# Reviewing a minibinder against a spider Dscam-like protein

The target was Down syndrome cell adhesion molecule-like protein 1 from Entelegynae spiders, possibly just one domain of it.

Target sequence: MTYYSSFVLLVSILQHVRSIQDQSKDAPKIPPMSFPPNVQTGLSTKVFCTVDRGLKPLEFKWMYNNREIQNADSTAVVINTYDDFSVLNIDPIYSKHSGNYTCTVTNAHGKDSFTTMLVVQGM

Starting binder, 91 residues: QQQQQQQQQQQQQLLEAARKVLERYFGDDDADEIIDMMYDAYGNFEQIVRTLKKVARNKNRKQKSEDRLSEEQLEALEEELDDLLEEFQQQ

A model of the two together, with the target as the first chain:
């Protein structure tokens, strides 16, 4: 009796461990992304949010200083989202665009976020 | 300021080399479209090559099936882009 129960428990634990290792590849992972370090007002820039791994479909969300941003919020900020990457473009750049930009990618197996800072220098 | 200009020149050199690789697989117009998506992007060489691979695969998924590259062709393209990355990282 106890040997069968222990065997079933062991097999279940081993299957669970294998599932966790598979989920680490199935969940998205965002590699580092950045803006140029010193961006001048009046120019343009873009940043790509990609994934090194993660099963489709992927959902991309952009945040500015902890607030979600979308294309309708600004004429200068344009977001284009594809199957496995999303591009945030700023054209033209003004000082008000300085701040922290976060890309969050989500699928059925997990999510990842990466934050990078934009510093706009005005003359 | 001069270091940012040198970084931009090195990035532009990588993109020009990558454009020639992309031309052989996608042709002139589509290679230009892929490279144009990288305009104003910033990153080290590894980030640029990784992004180029994603953009190229996205472009390929949008092609009509008779024009679409095979997985074997895409893997060959990606290997050539990795070779460029290695060359530029050894500078």
């Amino acid at each position: 009796m106890t040997y069968y129960s222990s065997f079933v428990l062991l097999v279940s634990i081993l299957q669970h461990v294998r599932s966790i290792q598979d989920q680490s590849k199935d969940a998205p992972k965002i590699p580092p992304m950045s803006f140029p370090p010193n961006v001048q007002t009046g120019l343009s820039t873009k940043v790509f949010c990609t994934v090194d791994r993660g099963l489709k479909p992927l959902e991309f969300k952009w945040m500015y200083n902890n607030r979600e941003i979308q294309n309708a919020d600004s004429t200068a900020v344009v977001i284009n989202t594809y199957d496995d990457f999303s591009v945030l473009n700023i054209d033209p750049i003004y000082s008000k665009h300085s701040g922290n930009y976060t890309c969050t990618v989500t699928n059925a197996h997990g999510k990842d976020s990466f934050t990078t800072m934009l510093v706009v220098q005005g003359m | 300021q001069q270091q940012q200009q040198q970084q931009q020149q090195q990035q532009q050199q990588l993109l020009e080399a990558a454009r020639k690789v992309l031309e052989r697989y996608f042709g002139d117009d589509d290679a230009d479209e892929i490279i144009d998506m990288m305009y104003d992007a910033y990153g080290n060489f590894e980030q640029i090559v990784r992004t180029l691979k994603k953009v190229a695969r996205n472009k390929n998924r949008k092609q009509k099936s008779e024009d679409r590259l095979s997985e074997e062709q895409l893997e060959a393209l990606e290997e050539e882009l990795d070779d460029l990355l290695e060359e530029f990282q050894q500078q």

The target site centred on a strand carrying Lys46 and Phe48. It was flanked by a proline-rich loop from Pro31 to Pro37, and by a loop bearing aromatic Tyr82 and Phe85 and acidic Asp83 and Asp84. The binder met it with the end of its second helix, the following loop and its third helix.

Nothing was measured in a lab: every structure and effect came from computational prediction. Each variant was made from, and compared with, the best design so far.

## Variant 1

Changing binder Tyr39 to Lys and Thr51 to Val gave a predicted gain, and both were kept. Position 39 still made a backbone hydrogen bond to target Lys46. Valine, like threonine, lay against target Phe48. Trading a hydroxyl for a methyl may have suited that ring, but neither change was tested alone.

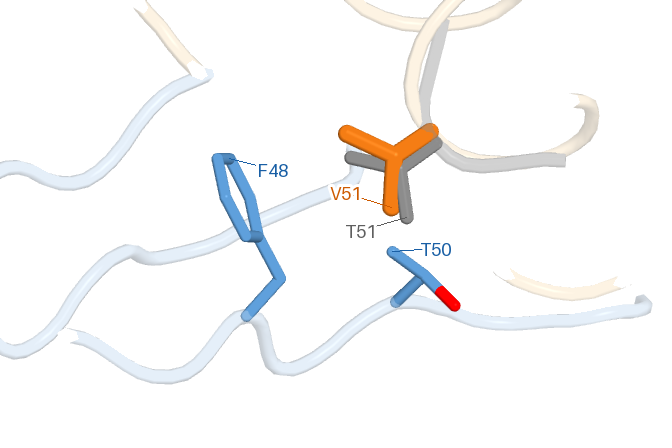
Thr51 to Val beside target Phe48 and Thr50, with the old side chain gray, the new one orange and target residues blue. Dashes in these pictures mark polar contacts in a single prediction; the discussion ignores those that don't recur across predictions.

## Variant 2

With Tyr25 to Phe and Ala41 to Leu, predicted binding was essentially unchanged, and neither was kept. Position 25 had no lasting target contact. Leu41 stayed on target Phe48 and exchanged Lys46 for Met33, while binder Asp40 lost its backbone bond to target Lys46, perhaps offsetting the new packing.

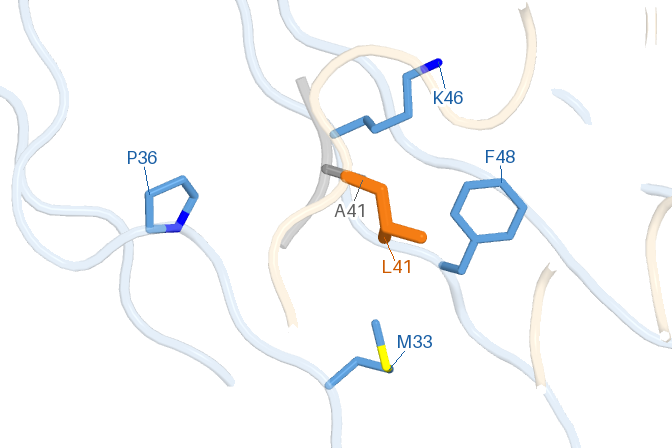
Ala41 to Leu among target Met33, Pro36, Lys46 and Phe48.

## Variant 3

Gln4 to Ile with Asp40 to Gly was predicted to be tolerated, but was not adopted. Ile4 packed against target Asn38 where glutamine had hydrogen-bonded. Gly40 gave up target Ser44 and Thr45 yet kept the backbone bond to Lys46, suggesting that the main chain mattered most here.

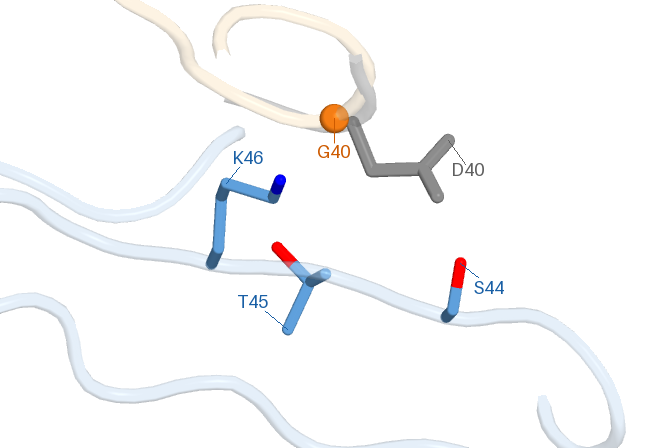
Asp40 to Gly beside target Ser44, Thr45 and Lys46.

## Variant 4

Val51 to Thr and Asn58 to His left predicted binding about the same and were set aside. Position 51 still touched target Phe48, and histidine rested against target Tyr82 and Phe85 as asparagine had.

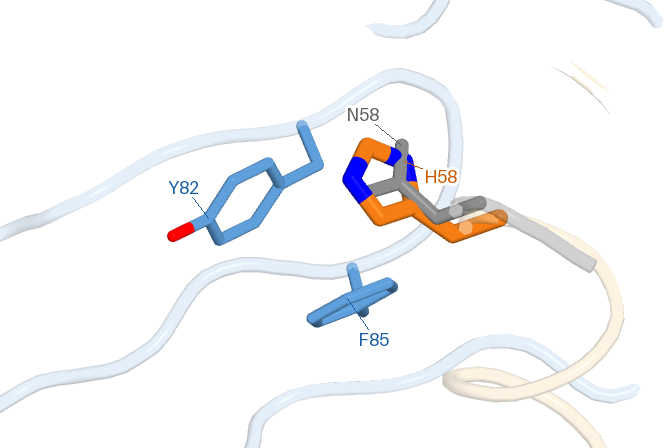
Asn58 to His beside target Tyr82 and Phe85.

## Variant 5

The variant with Asp40 to Arg and Tyr42 to His underperformed in silico and was dropped. Arg40 kept its hydrogen bonds but left target Thr45, and the smaller His42 no longer reached target Pro37. Thinner packing or the charge reversal could have been responsible.

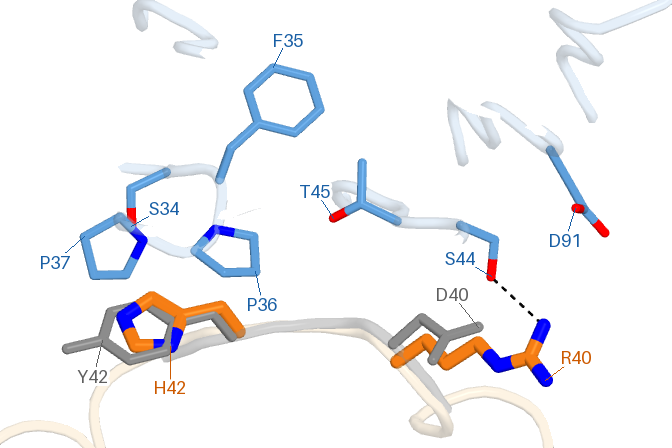
Asp40 to Arg and Tyr42 to His near target Phe35, Pro36, Pro37, Ser44 and Thr45.

## Variant 6

Asp40 to Phe and Gln47 to Arg brought a large predicted loss and were discarded. The binder could not be placed reliably, leaving the new contacts unknown. The original residues had hydrogen-bonded to target Ser44 and the Pro32 backbone, and bulkier replacements may not have fitted.

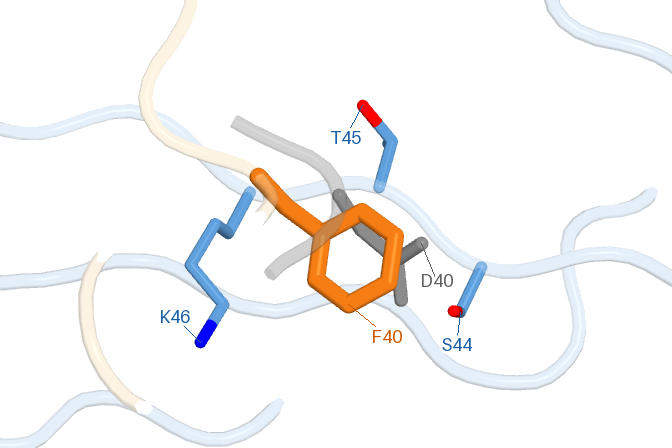
Asp40 to Phe, laid onto the earlier design's pose, beside target Ser44, Thr45 and Lys46.

## Variant 7

With Ala41 to Phe and Asn58 to His, the binder was predicted to bind more tightly, and both were carried forward. Phe41 lay against target Phe48, from which binder Met38 eased away, and His58 retained target Tyr82 and Phe85. Ring-on-ring packing at 41 was a plausible cause, since His58 had appeared in neutral variant 4, though alongside another change.

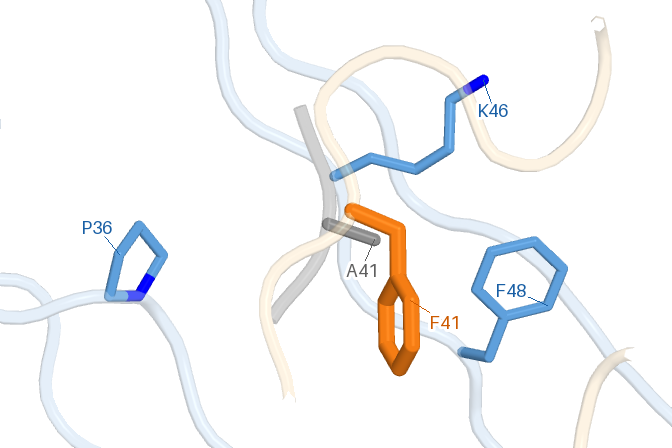
Ala41 to Phe among target Pro36, Lys46 and Phe48.

## Variant 8

Asp40 to Gln and Arg61 to Met reduced predicted binding and were not kept. Gln40 lost the hydrogen bond to target Ser44. Uncharged Met61 touched target Asp83 but could not replace arginine's salt bridges to Asp83 and Asp84, possibly the greater cost.

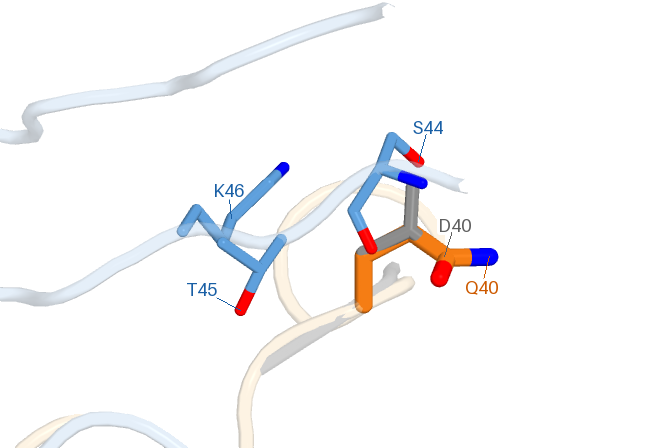
Asp40 to Gln beside target Ser44, Thr45 and Lys46.

## Variant 9

Phe41 to Val with Lys54 to Trp was predicted to be damaging and was dropped. Valine offered target Phe48 a smaller surface. Tryptophan packed against target Thr50, Val51 and Asp84, but lacked lysine's hydrogen bond to the Val51 backbone and salt bridge to Asp84. Either change might explain the loss.

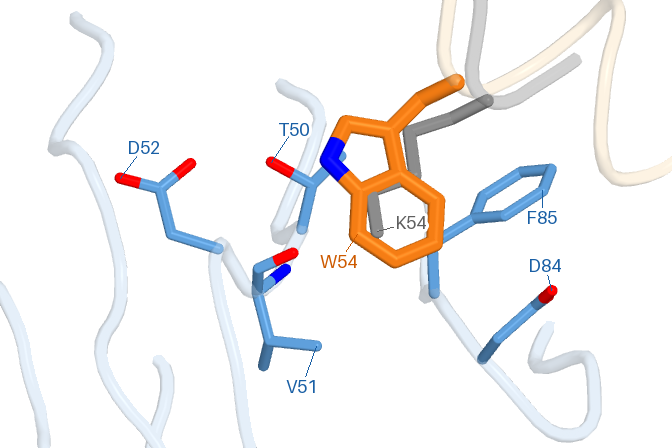
Lys54 to Trp among target Thr50, Val51, Asp52, Asp84 and Phe85.

## Variant 10

Combining Met38 to Leu, Tyr42 to His and Arg50 to Asp gave a predicted loss, so none was retained. Leu38 settled against target Phe48, while His42 lost target Pro37. Asp50 put a negative charge beside target Asp52, formerly arginine's salt-bridge partner, so repulsion may have contributed.

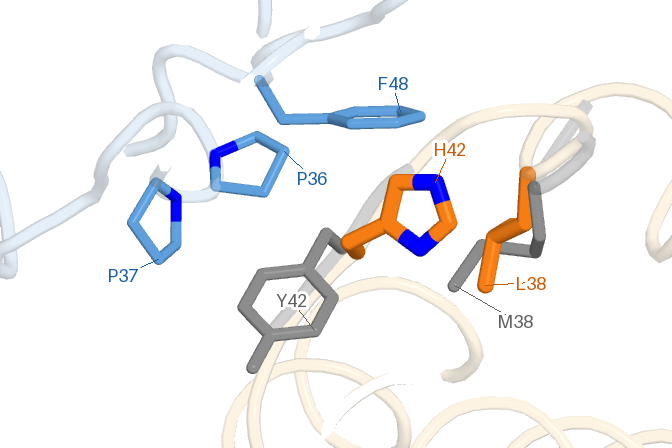
Tyr42 to His and Met38 to Leu near target Pro36, Pro37 and Phe48.

## Variant 11

After Arg50 to Thr and Arg61 to Phe, the binder was predicted to bind more weakly, and both arginines stayed. The neutral replacements only grazed the target, giving up salt bridges to its Asp52, Asp83 and Asp84. This acidic surface appeared to favor long, positive side chains.

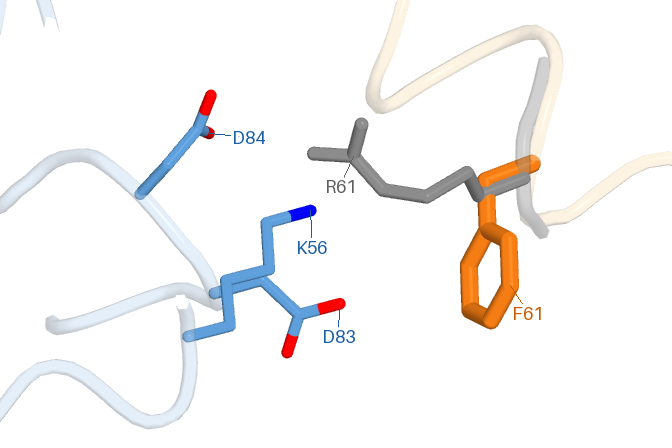
Arg61 to Phe near target Lys56, Asp83 and Asp84.

## Variant 12

Asp40 to Gln with Val55 to Asn sharply reduced predicted binding and was discarded. No dependable model of the complex emerged. Gln40 had accompanied a smaller loss in variant 8, which cast suspicion on placing polar asparagine where valine had covered target Phe85.

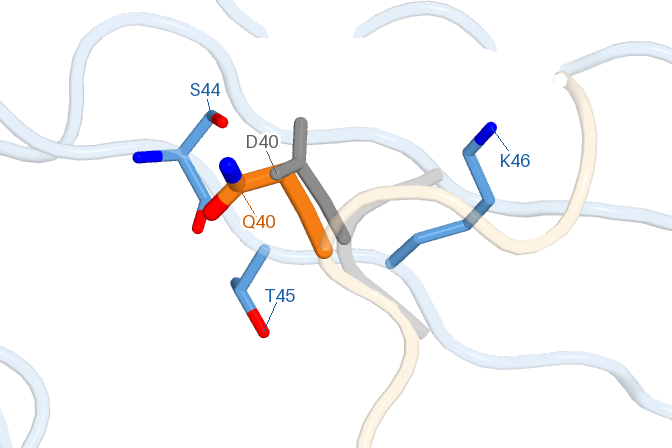
Asp40 to Gln, overlaid on the earlier design's pose, beside target Ser44, Thr45 and Lys46.

## Variant 13

The variant with Met38 to Leu and Gln47 to Glu outperformed the best design so far in silico and replaced it. Leu38, like methionine, only brushed target Phe48. Glu47 packed against target Met33 and hydrogen-bonded to the side chain and backbone of Ser34, while binder Arg50 took over the bond to the target's Pro32 backbone. This richer network may explain the gain.

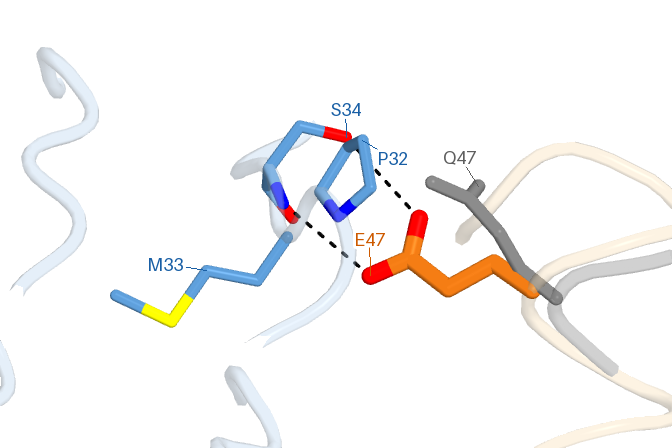
Gln47 to Glu beside target Pro32, Met33 and Ser34.

## Variant 14

Phe41 to Gln and Arg61 to Leu were predicted to be severely damaging together and were dropped. The binder's placement became uncertain. Removing both the ring against target Lys46 and Phe48 and the charge facing Asp83 and Asp84 probably weakened separate anchors at once.

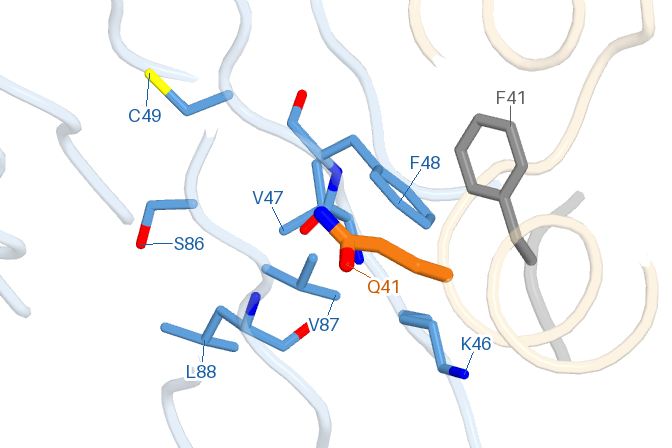
Phe41 to Gln, laid onto the earlier design's pose, near target Lys46, Val47 and Phe48.

## Variant 15

Asp36 to Glu with Lys54 to Glu produced a predicted loss and was not kept. Position 36 lost only a marginal contact with target Lys46. Glu54 still packed against target Thr50 and Phe85, but lost the bond to target Val51 and faced Asp84 with a like charge, the likelier problem.

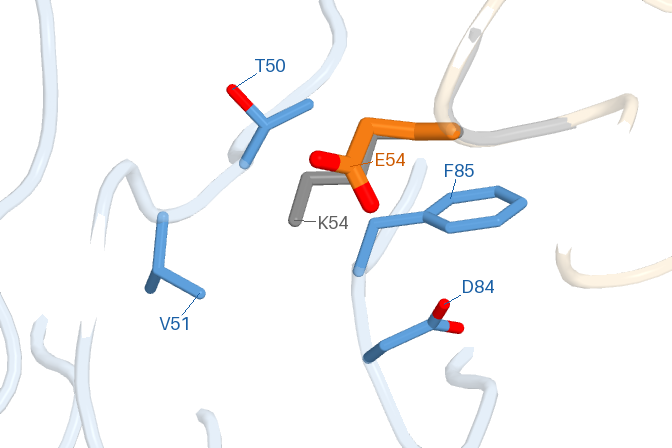
Lys54 to Glu among target Thr50, Val51, Asp84 and Phe85.

## Variant 16

With Lys39 to Met, Asp40 to Glu and Arg61 to Gln, predicted binding was reduced, and all were dropped. The backbone bonds to target Lys46 survived, and Glu40 hydrogen-bonded to target Ser44. Gln61 offered target Asp83 a hydrogen bond, probably a poor substitute for arginine's salt bridges.

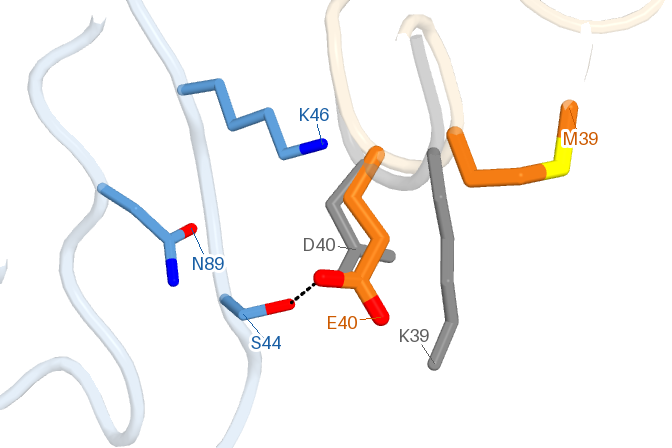
Asp40 to Glu and Lys39 to Met near target Ser44, Lys46 and Asn89.

## Variant 17

Met37 to Tyr and Lys54 to His were predicted to be tolerated, though neither was adopted. Tyr37 kept target Lys46 and Tyr82 but lost Phe85. His54 preserved the bond to the target's Val51 backbone and hydrogen-bonded to Asp84, suggesting that a hydrogen-bond donor could stand in for lysine.

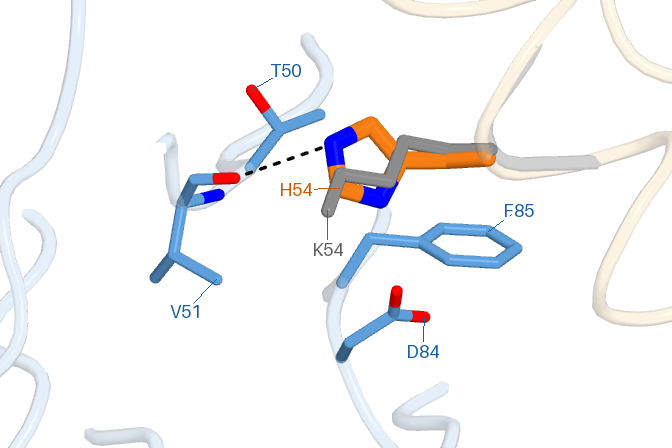
Lys54 to His among target Thr50, Val51, Asp84 and Phe85.

## Variant 18

Lys39 to Glu, Glu47 to Tyr and Ser70 to Asp improved predicted binding, and all were kept. Glu39 maintained the backbone bond to target Lys46, and position 70 had no consistent target contact. Tyr47 traded hydrogen bonds to target Ser34 for one to the Phe48 backbone, and lay against Met33, Ser34 and Phe48. That was the most visible explanation, although it was not isolated.

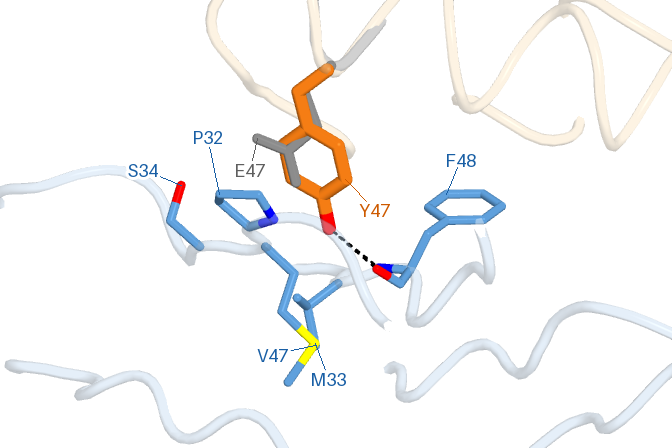
Glu47 to Tyr among target Pro32, Met33, Ser34, Val47 and Phe48.

## The resulting design

Variant 18 was the best overall, predicted to bind far more tightly than the start, with a confidently modelled interface. Its net changes were Met38 to Leu, Tyr39 to Glu, Ala41 to Phe, Gln47 to Tyr, Thr51 to Val, Asn58 to His and Ser70 to Asp.

Final sequence: QQQQQQQQQQQQQLLEAARKVLERYFGDDDADEIIDMLEDFYGNFEYIVRVLKKVARHKNRKQKSEDRLDEEQLEALEEELDDLLEEFQQQ

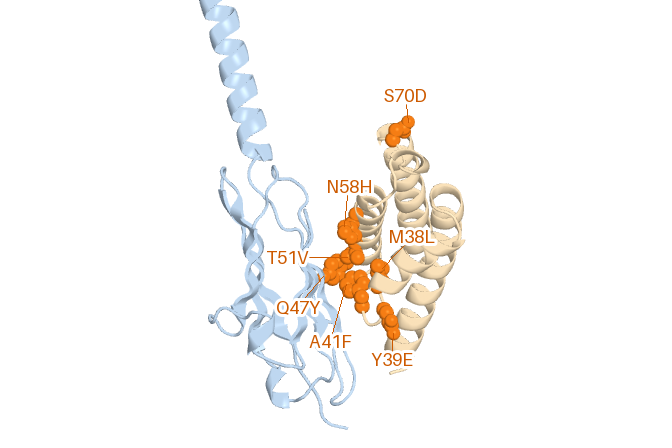
The final complex, with the target pale blue, the binder pale orange and side chains that differ from the start as orange spheres.

## What this target wants from a binder

Because changes always came in groups, these preferences are inferences. The predictions favored aromatic and nonpolar cover for target Phe48, supplied by binder Phe41, Tyr47 and Val51, with Tyr47 also bonding to its backbone. Binder Met37, Val55 and His58 covered the target's Tyr82 and Phe85 patch, and binder Tyr42 met target Pro36.

Binder positions 37, 39 and 40 held target Lys46 through backbone hydrogen bonds. Position 39 accepted either charge. Position 40 accepted aspartate or glycine, whereas larger residues appeared only in predicted losses, always beside another suspect change.

Toward the target's acidic loops, the predictions favored arginine at binder positions 50 and 61, and lysine or histidine at 54 to reach target Asp84 and the Val51 backbone. They disfavored acids at binder positions 50 and 54, tryptophan at 54, neutral residues at 61, histidine at 42, and polar amides at 41 and 55.